Side-chain replacements in an antibody Fv against a DUF5615 domain-containing protein

An arginine flanked by two glycines sat at the end of a helix in the target, a DUF5615 domain-containing protein from Planctomycetota. It offered the starting antibody Fv a long, positively charged side chain with accessible backbone on either side. All structures and binding outcomes described here were computed, and none was measured.

Target sequence: MLDSPDLESLFVRLYLDRHIMTRLEVDLRGRGFDVLRTEEAGNDTAPDEEQLAFSTAANRAILTFNTRDFATLHEQWLAASRPHAGVIVSRQLSSREYGTLLHRMLRLLNHFSADDMANNLVHLEQFK

Starting design: VH: QVQLQQPGAELVQPGTSVRLSCKASGYTFTDFLIHWVKQRPGQGLEWIGEIIPQDGITNYNEKFKTKATLTVDKSSSTAYMQLSSLTSEDSAVYYCTRVGSGGIAFAYWGQGTLVTVSA VL: DIQMTQSPASLSASVGETVTITCRASGNIDKTVAWYQQKQGKSPQLLVYNANKLLDGVPSRFSGSESGTQYSLKINSLQPEDFGSYYCQHYDPLPYTFGSGTKLELK

Backbone model:
């Protein structure tokens, strides 16, 4: 029963935007986290609002380097009383910074529940 | 049901190498990392390292970086750990282990392989 | 590297007593703590993850808690099957480390 929890209320499920390194998906999935890449969903050419709509319908928080556009979407959706499953933004990180990206994501995933992420925008830099 | 199957014992001579196996079943092998843990009698547990089965990328505890080599065979869903230049300090039980879904810590353990390095 | 300082190293108790085992982390690990039970000759078995979440099927007399960098495993009303060794472990950041263990023995 270790693999049959009530995941929607306990753990953040992730949707990775098209600029996120594929290594992150492999690492996080291998550590037991539920991760979907936009390419796996067939969404990699969809505009940002459609990405947020997809991740929300899938009950997944979206991880993106596109802070400006997703911060704008977040504010627009809240102003319209339109819920989402969470937005995680980060500045663009280089391949040399992959260890930092992984570390911050692990701290977020171990700190926030899916309920904590709902309707929130979180800056990954707050996890040091 | 997730299972990690390990042989029960290996008796080896000092200065040689041994390759320990961990056969996974009950899940998609490439979806989860395999970790290895050492336990000497009367001593605690030590994390040796981890391997990503999909691409073979490893991370090692620095203490074990020159002692252990982790590999996988995806076609047989088997992880391996080779221990080199064996000494009496390497006599221990060695476990393979896997996390649970949703980031649950080490939820699945092999039965362990007792390695005895005899003079 | 984060070190987990576990205490006590051994503990004698009677059936029906309540015991507490502690681990102190040398740095901020933000609830990435697990507790394991290991009976003689067996593999470790996960009891608690994320500091205070009980694995499905583990008796409710077990509980985990956190205060700052100190993490505790409490066992209420000890049963005969609870005697054995207990280990804490952190799993973020790398490398993962375990506490030195607590041997819980029948008094």
């Amino acid at each position: 029963m270790l693999d049959s929890p009530d995941l929607e209320s306990l753990f953040v499920r992730l949707y990775l935007d098209r600029h996120i390194m594929t290594r992150l998906e492999v690492d996080l999935r291998g550590r037991g986290f539920d991760v979907l890449r936009t390419e796996e969903a067939g969404n990699d050419t969809a505009p940002d609002e459609e990405q947020l709509a997809f991740s929300t319908a899938a009950n997944r928080a979206i991880l993106t380097f596109n802070t400006r556009d997703f911060a704008t979407l977040h504010e627009q959706w809240l102003a319209a009383s339109r819920p989402h499953a969470g937005v995680i933004v980060s500045r663009q990180l280089s391949s040399r910074e992959y260890g930092t990206l992984l570390h911050r994501m692990l701290r977020l995933l171990n700190h926030f529940s899916a309920d904590d992420m709902a309707n929130n925008l979180v800056h990954l830099e707050q996890f040091k | 049901q997730v299972q990690l199957q390990q042989p029960g014992a290996e008796l080896v001579q000092p200065g040689t190498s041994v390759r320990l196996s961990c056969k996974a079943s009950g899940y998609t092998f490439t979806d989860f990392l395999i970790h290895w843990v050492k336990q000497r009698p009367g001593q605690g547990l030590e994390w040796i390292g981890e391997i990503i089965p999909q691409d073979g990328i490893t991370n090692y505890n620095e203490k074990f970086k020159t002692k252990a080599t982790l590999t996988v065979d995806k076609s047989s869903s088997t992880a391996y750990m080779q221990l080199s230049s064996l000494t009496s300090e390497d006599s221990a039980v060695y476990y393979c282990t896997r996390v649970g879904s949703g980031g649950i810590a080490f939820a699945y353990w092999g039965q362990g392989t007792l390695v005895t390095v005899s003079a | 590297d984060i070190q987990m300082t576990q205490s006590p190293a051994s503990l004698s108790a009677s059936v029906g007593e309540t015991v507490t085992i502690t681990c102190r982390a040398s740095g901020n690990i933000d609830k990435t703590v697990a507790w394991y039970q290991q009976k003689q000759g067996k593999s470790p078995q996960l009891l608690v993850y994320n500091a205070n979440k009980l694995l499905d099927g583990v008796p409710s007399r077990f509980s985990g808690s956190e205060s700052g960098t100190q993490y505790s495993l409490k066992i209420n009303s000890l049963q005969p099957e609870d005697f054995g060794s207990y280990y804490c472990q952190h799993y973020d950041p790398l490398p993962y480390t375990f506490g030195s263990g607590t041997k819980l023995e029948l008094k």

Numbering runs sequentially along each chain, without an antibody numbering scheme. Binder residues carry the prefix VH or VL, and all others belong to the target.

In the starting model that arginine, R31, formed a salt bridge with VH E50 and a hydrogen bond with VL Y96. Its neighbours G30 and G32 made backbone hydrogen bonds with VH L33 and VH G102, respectively, while the VL loops reached a second helix at R107, N110 and H111. Each variant was compared with its parent, the best design up to that point.

For the VH S101P variant, predicted binding to the target improved. The serine in CDR-H3 had rested against target D3, whereas the proline lay against L2, L7 and E8, and nearby VH I104 gained contact with F11. Proline restricts the backbone and presents a nonpolar ring, which may have suited this partly hydrophobic stretch near the target's N terminus. The variant became the parent.

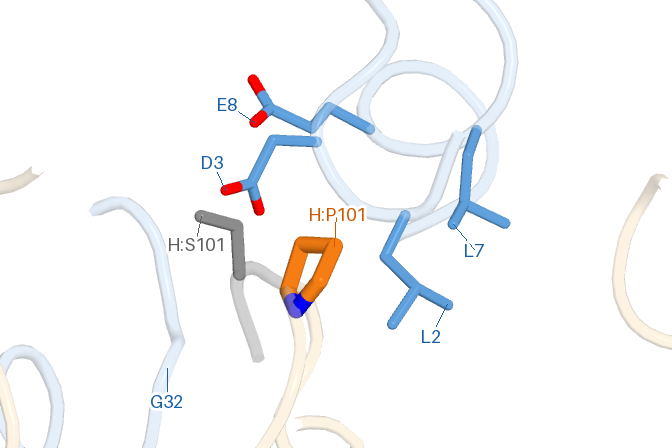
VH S101P is shown with target L2, D3, L7, E8 and G32, with the old side chain in gray, the new one in orange and target residues in blue. Dashes in these pictures mark polar contacts in a single prediction; a bond that most other predictions lack is treated as absent in the text.

Following VL L55F, the binder was predicted to hold the target far less tightly. The CDR-L2 leucine had been in contact with target L2, and with phenylalanine there the complex could not be modelled reliably. Both side chains are hydrophobic, so the larger, flatter ring was probably a poor fit. The leucine stayed.

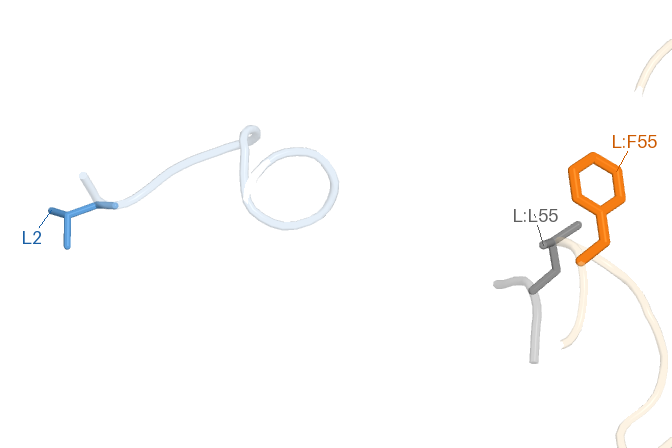
VL L55F is shown beside target L2.

With VH F32Y, VH E50Y and VL D30Q made together, the binder was expected to bind much less strongly. In the parent, VH F32 lay against target G32, VH E50 paired with R31, and VL D30 formed a hydrogen bond with H111. The variant gave no dependable binding arrangement. Removing the negative charge opposite R31 was a plausible cause, but this variant could not separate the three replacements, and none was kept.

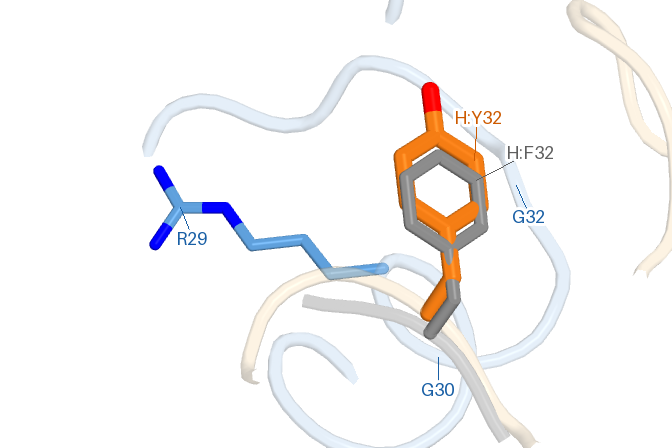
VH F32Y is shown with target R29, G30 and G32.

For the VL T32L variant, computed binding deteriorated sharply. The small CDR-L1 threonine had sat against target N110, and the leucine version could not be placed on the target with confidence. A longer, wholly nonpolar side chain may have been hard to accommodate beside that asparagine. The parent was retained.

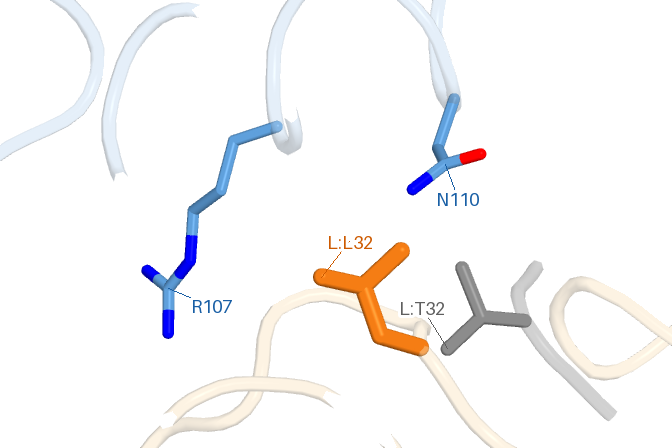
VL T32L is shown with target R107 and N110.

After VL Y49L, predicted binding was far weaker than the parent's. This framework tyrosine only grazed target L7, L10 and F11 in the parent, yet its replacement left no trustworthy model of the complex. Such light contacts did not explain so large a loss. The tyrosine was kept.

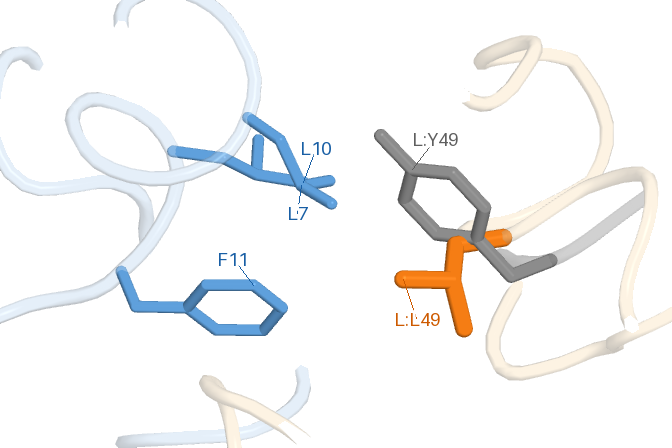
VL Y49L is shown with target L7, L10 and F11.

When given VH L33W, VH G103S and VL Y96L, the binder was predicted to bind much less strongly. VH L33 had touched target G30 and bonded to its backbone, VH G103 had brushed R31, G32 and F33, and VL Y96 had only slight contact with R31 in this parent. No reliable complex emerged. Added bulk around the end of the helix may have caused crowding, although no single replacement could be blamed. All three were dropped.

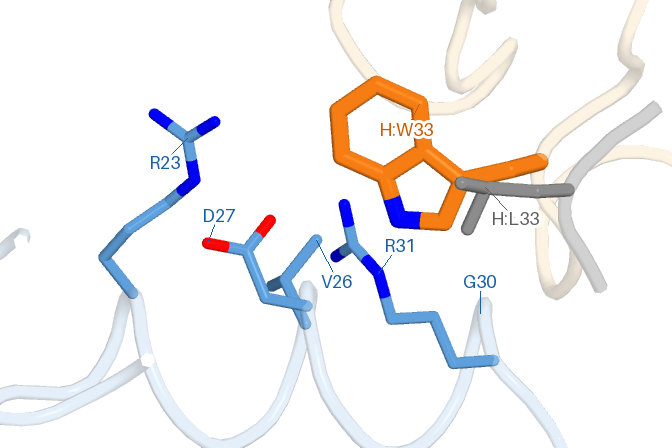
VH L33W is shown with target R23, V26, D27, G30 and R31.

For the VH E50Q variant, modelled binding deteriorated severely. The CDR-H2 glutamate had formed the salt bridge with target R31, and with glutamine the binder's position on the target became uncertain. Glutamine has nearly the same size and can still form hydrogen bonds, so the result pointed to the negative charge itself as the important feature. That reading also fitted the earlier variant containing VH E50Y. The glutamate stayed.

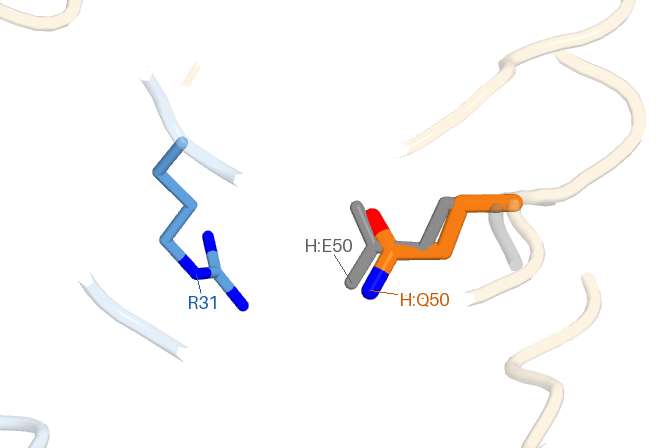
VH E50Q is shown beside target R31.

Following VH L33Y, the binder was predicted to bind far more tightly. The CDR-H1 tyrosine preserved the leucine's contact and backbone hydrogen bond with target G30, while adding packing against R31 and a hydrogen bond to D27. Elsewhere, VH D31 gained contact with R29, VH I104 took over L7 from VH P101, and VL D30 lost its hydrogen bond to H111. Tyrosine probably suited this spot because its ring could lie along the arginine while its hydroxyl reached the aspartate one helical turn away. This variant, which also carried VH S101P, became the parent.

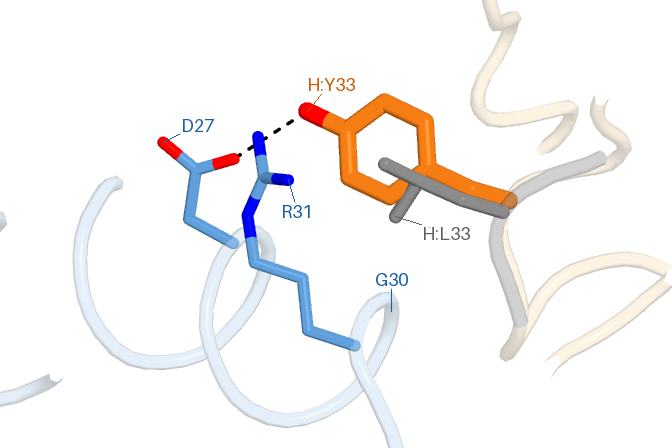
VH L33Y is shown with target D27, G30 and R31.

With VH D31Y, VH Q54L and VL P93I introduced together, the binder was expected to bind more strongly. VH Y31 kept the aspartate's contact with target R29 and its backbone hydrogen bond to G30. VH L54 met V26 as the glutamine had, but with a nonpolar side chain better matched to valine. In CDR-L3, VL I93 reached H103, where the proline had made no consistent contact, while VH I104 lost its contact with L7. Better nonpolar packing may have produced the gain, though the share of each replacement was unknown. All three were carried forward into the new parent.

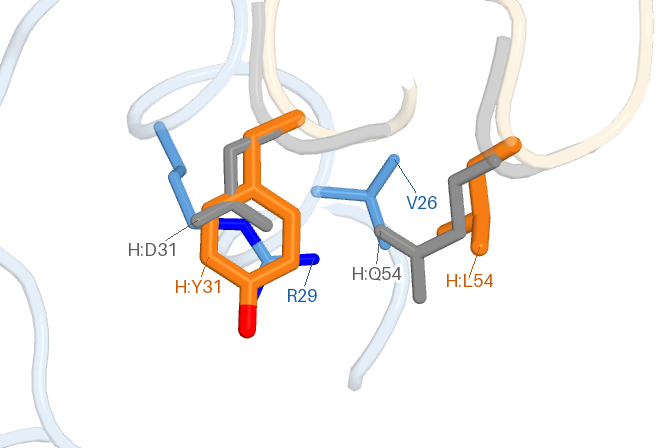
VH D31Y and VH Q54L are shown with target V26 and R29.

For the variant combining VH Y31D, VH Y33A and VH P101D, predicted binding fell steeply. In the parent, VH Y33 formed hydrogen bonds with target R23 as well as D27. Alanine lost these and the packing against R31, keeping only the interactions with G30. VH D31 merely skimmed R29 and G30, and VH D101, like the proline in this parent, touched the target only lightly. CDR-H2 also lost its hold, as VH L54 left V26, VH D55 lost a salt bridge with R23, and VH I57 no longer lay against that arginine. Removing the VH Y33 side chain probably contributed, but its effect was not isolated. The parent stood.

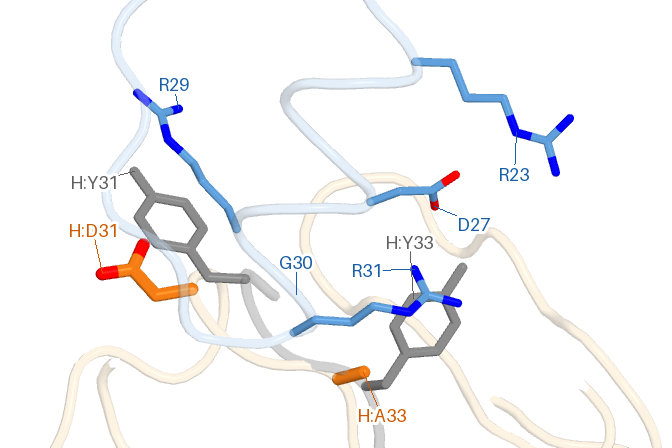
VH Y33A and VH Y31D are shown with target R23, D27, R29, G30 and R31.

After VH Y33T, VH D55L and VL Y91R, the binder was computed to bind far less tightly. Threonine, like alanine, preserved the interactions with target G30 but not those with R23, D27 or R31. VH L55 traded the salt bridge with R23 for contact with V26. VL R91 found no stable partner, where the tyrosine had lightly touched N110, and the hydrogen bonds from VL N28 to R107 and VL N50 to the N110 backbone disappeared. With polar contacts lost on both chains, the cause may have been shared. None of these replacements was kept.

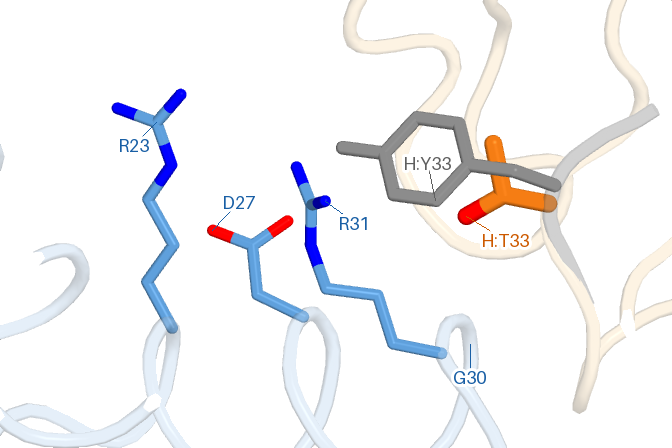
VH Y33T is shown with target R23, D27, G30 and R31.

When given VH Y31F, VL N28D and VL T32P, the binder was predicted to bind about as strongly as the parent. VH F31 retained the contact with target R29 and the backbone bond to G30, suggesting that the hydroxyl was dispensable there. VL D28 still bonded to R107 through its backbone, and VL P32 still rested against N110. VL D30 regained its hydrogen bond to H111 but stopped packing against R107. The tolerance of compact proline at VL position 32, unlike leucine earlier, was consistent with limited room. The parent was retained.

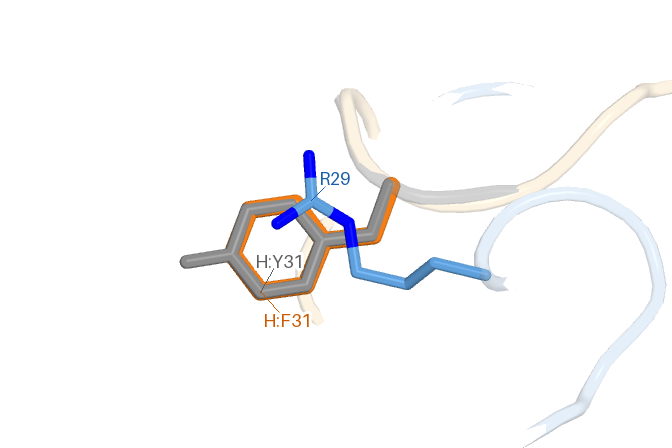
VH Y31F is shown beside target R29.

For the VH Y33E variant, predicted binding deteriorated greatly. The tyrosine had engaged target R23, D27, G30 and R31, whereas glutamate yielded no credible bound structure. Although the neighbouring arginines might seem to invite an acid, glutamate lacks the ring and would probably bring its charge close to D27. This single replacement supported the importance of the tyrosine, which stayed.

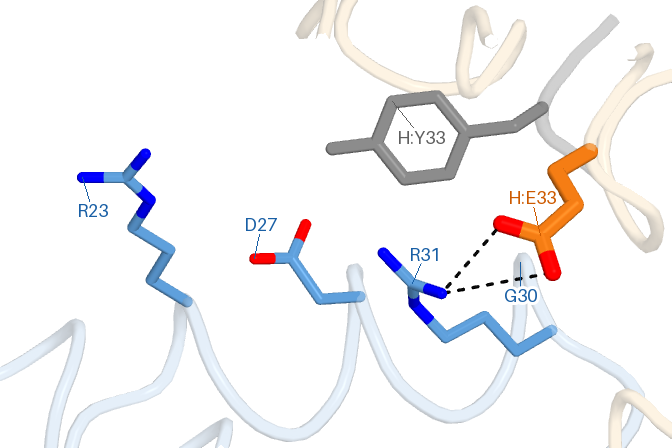
VH Y33E is shown with target R23, D27, G30 and R31.

Following VH F32Y alone, the binder was expected to bind about as tightly as the parent. Either ring lay against target G32, and the added hydroxyl found no partner on the target. Although the parent had since changed, this suggested that the earlier loss with VH F32Y, VH E50Y and VL D30Q owed more to the other replacements. The phenylalanine was kept.

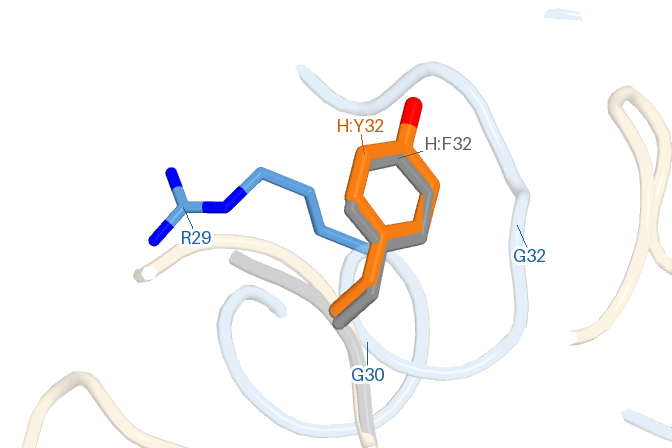
VH F32Y is shown near target R29, G30 and G32.

With VH F32W, the binder was predicted to bind roughly as strongly as the parent. Tryptophan maintained the contact with target G32, so the position appeared to accept aromatic rings of different sizes. Target R23 lost its hydrogen bond with VH Y33 and its salt bridge with VH D55 at no evident cost, which suggested that those contacts were secondary. The replacement was not adopted.

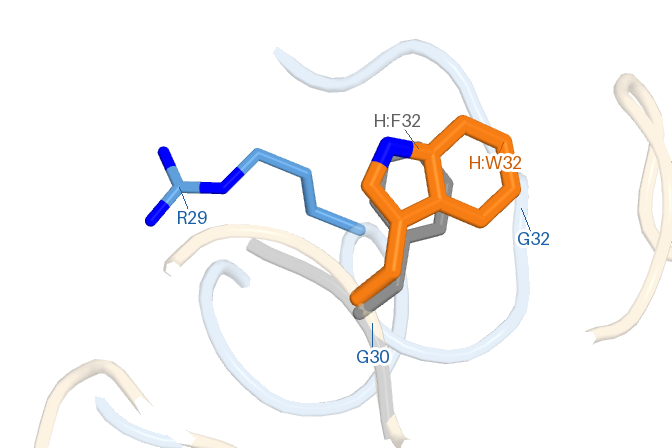
VH F32W is shown with target R29, G30 and G32.

The best design overall carried VH D31Y, VH L33Y, VH Q54L, VH S101P and VL P93I. Its predicted binding was far better than that of the starting design, and its interface was modelled with confidence.

Final design: VH: QVQLQQPGAELVQPGTSVRLSCKASGYTFTYFYIHWVKQRPGQGLEWIGEIIPLDGITNYNEKFKTKATLTVDKSSSTAYMQLSSLTSEDSAVYYCTRVGPGGIAFAYWGQGTLVTVSA VL: DIQMTQSPASLSASVGETVTITCRASGNIDKTVAWYQQKQGKSPQLLVYNANKLLDGVPSRFSGSESGTQYSLKINSLQPEDFGSYYCQHYDILPYTFGSGTKLELK

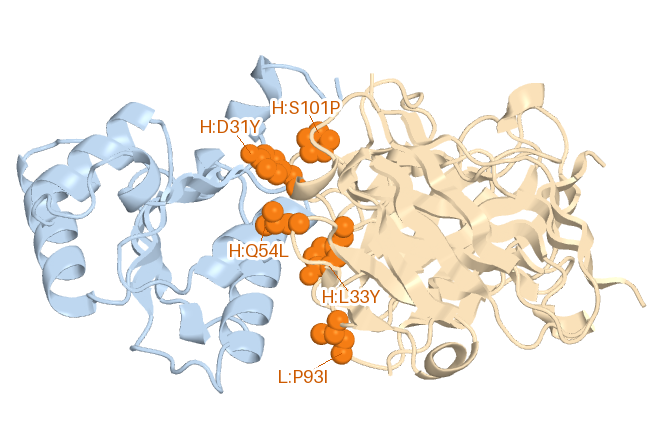
The whole final complex is shown with the target in pale blue, the binder in pale orange and the side chains that differ from the start as orange spheres.

The predictions favored a binder built around target R31, with a negative charge at VH position 50 to pair with it and a tyrosine at VH position 33 to lie against it and reach D27. Backbone hydrogen bonds from CDR-H1 and CDR-H3 held the flanking G30 and G32. Proline was preferred to serine at VH position 101, perhaps for its effect on loop shape, since its direct contacts had faded in the final design. An aromatic ring at VH position 31, leucine at VH position 54 and isoleucine at VL position 93 were favored as a group, facing R29, V26 and H103, while VH position 32 accepted every aromatic residue tried.

On the VL side, the models favored a compact residue at position 32 against target N110, tyrosine at position 49 near F11 and leucine at position 55 against L2. VL D92 paired with R107 in both the starting and final designs but was never varied. The predictions argued against neutralizing VH E50, putting a small or acidic residue in place of VH Y33, exchanging VL Y49 for leucine, and adding bulk at VL T32 or VL L55.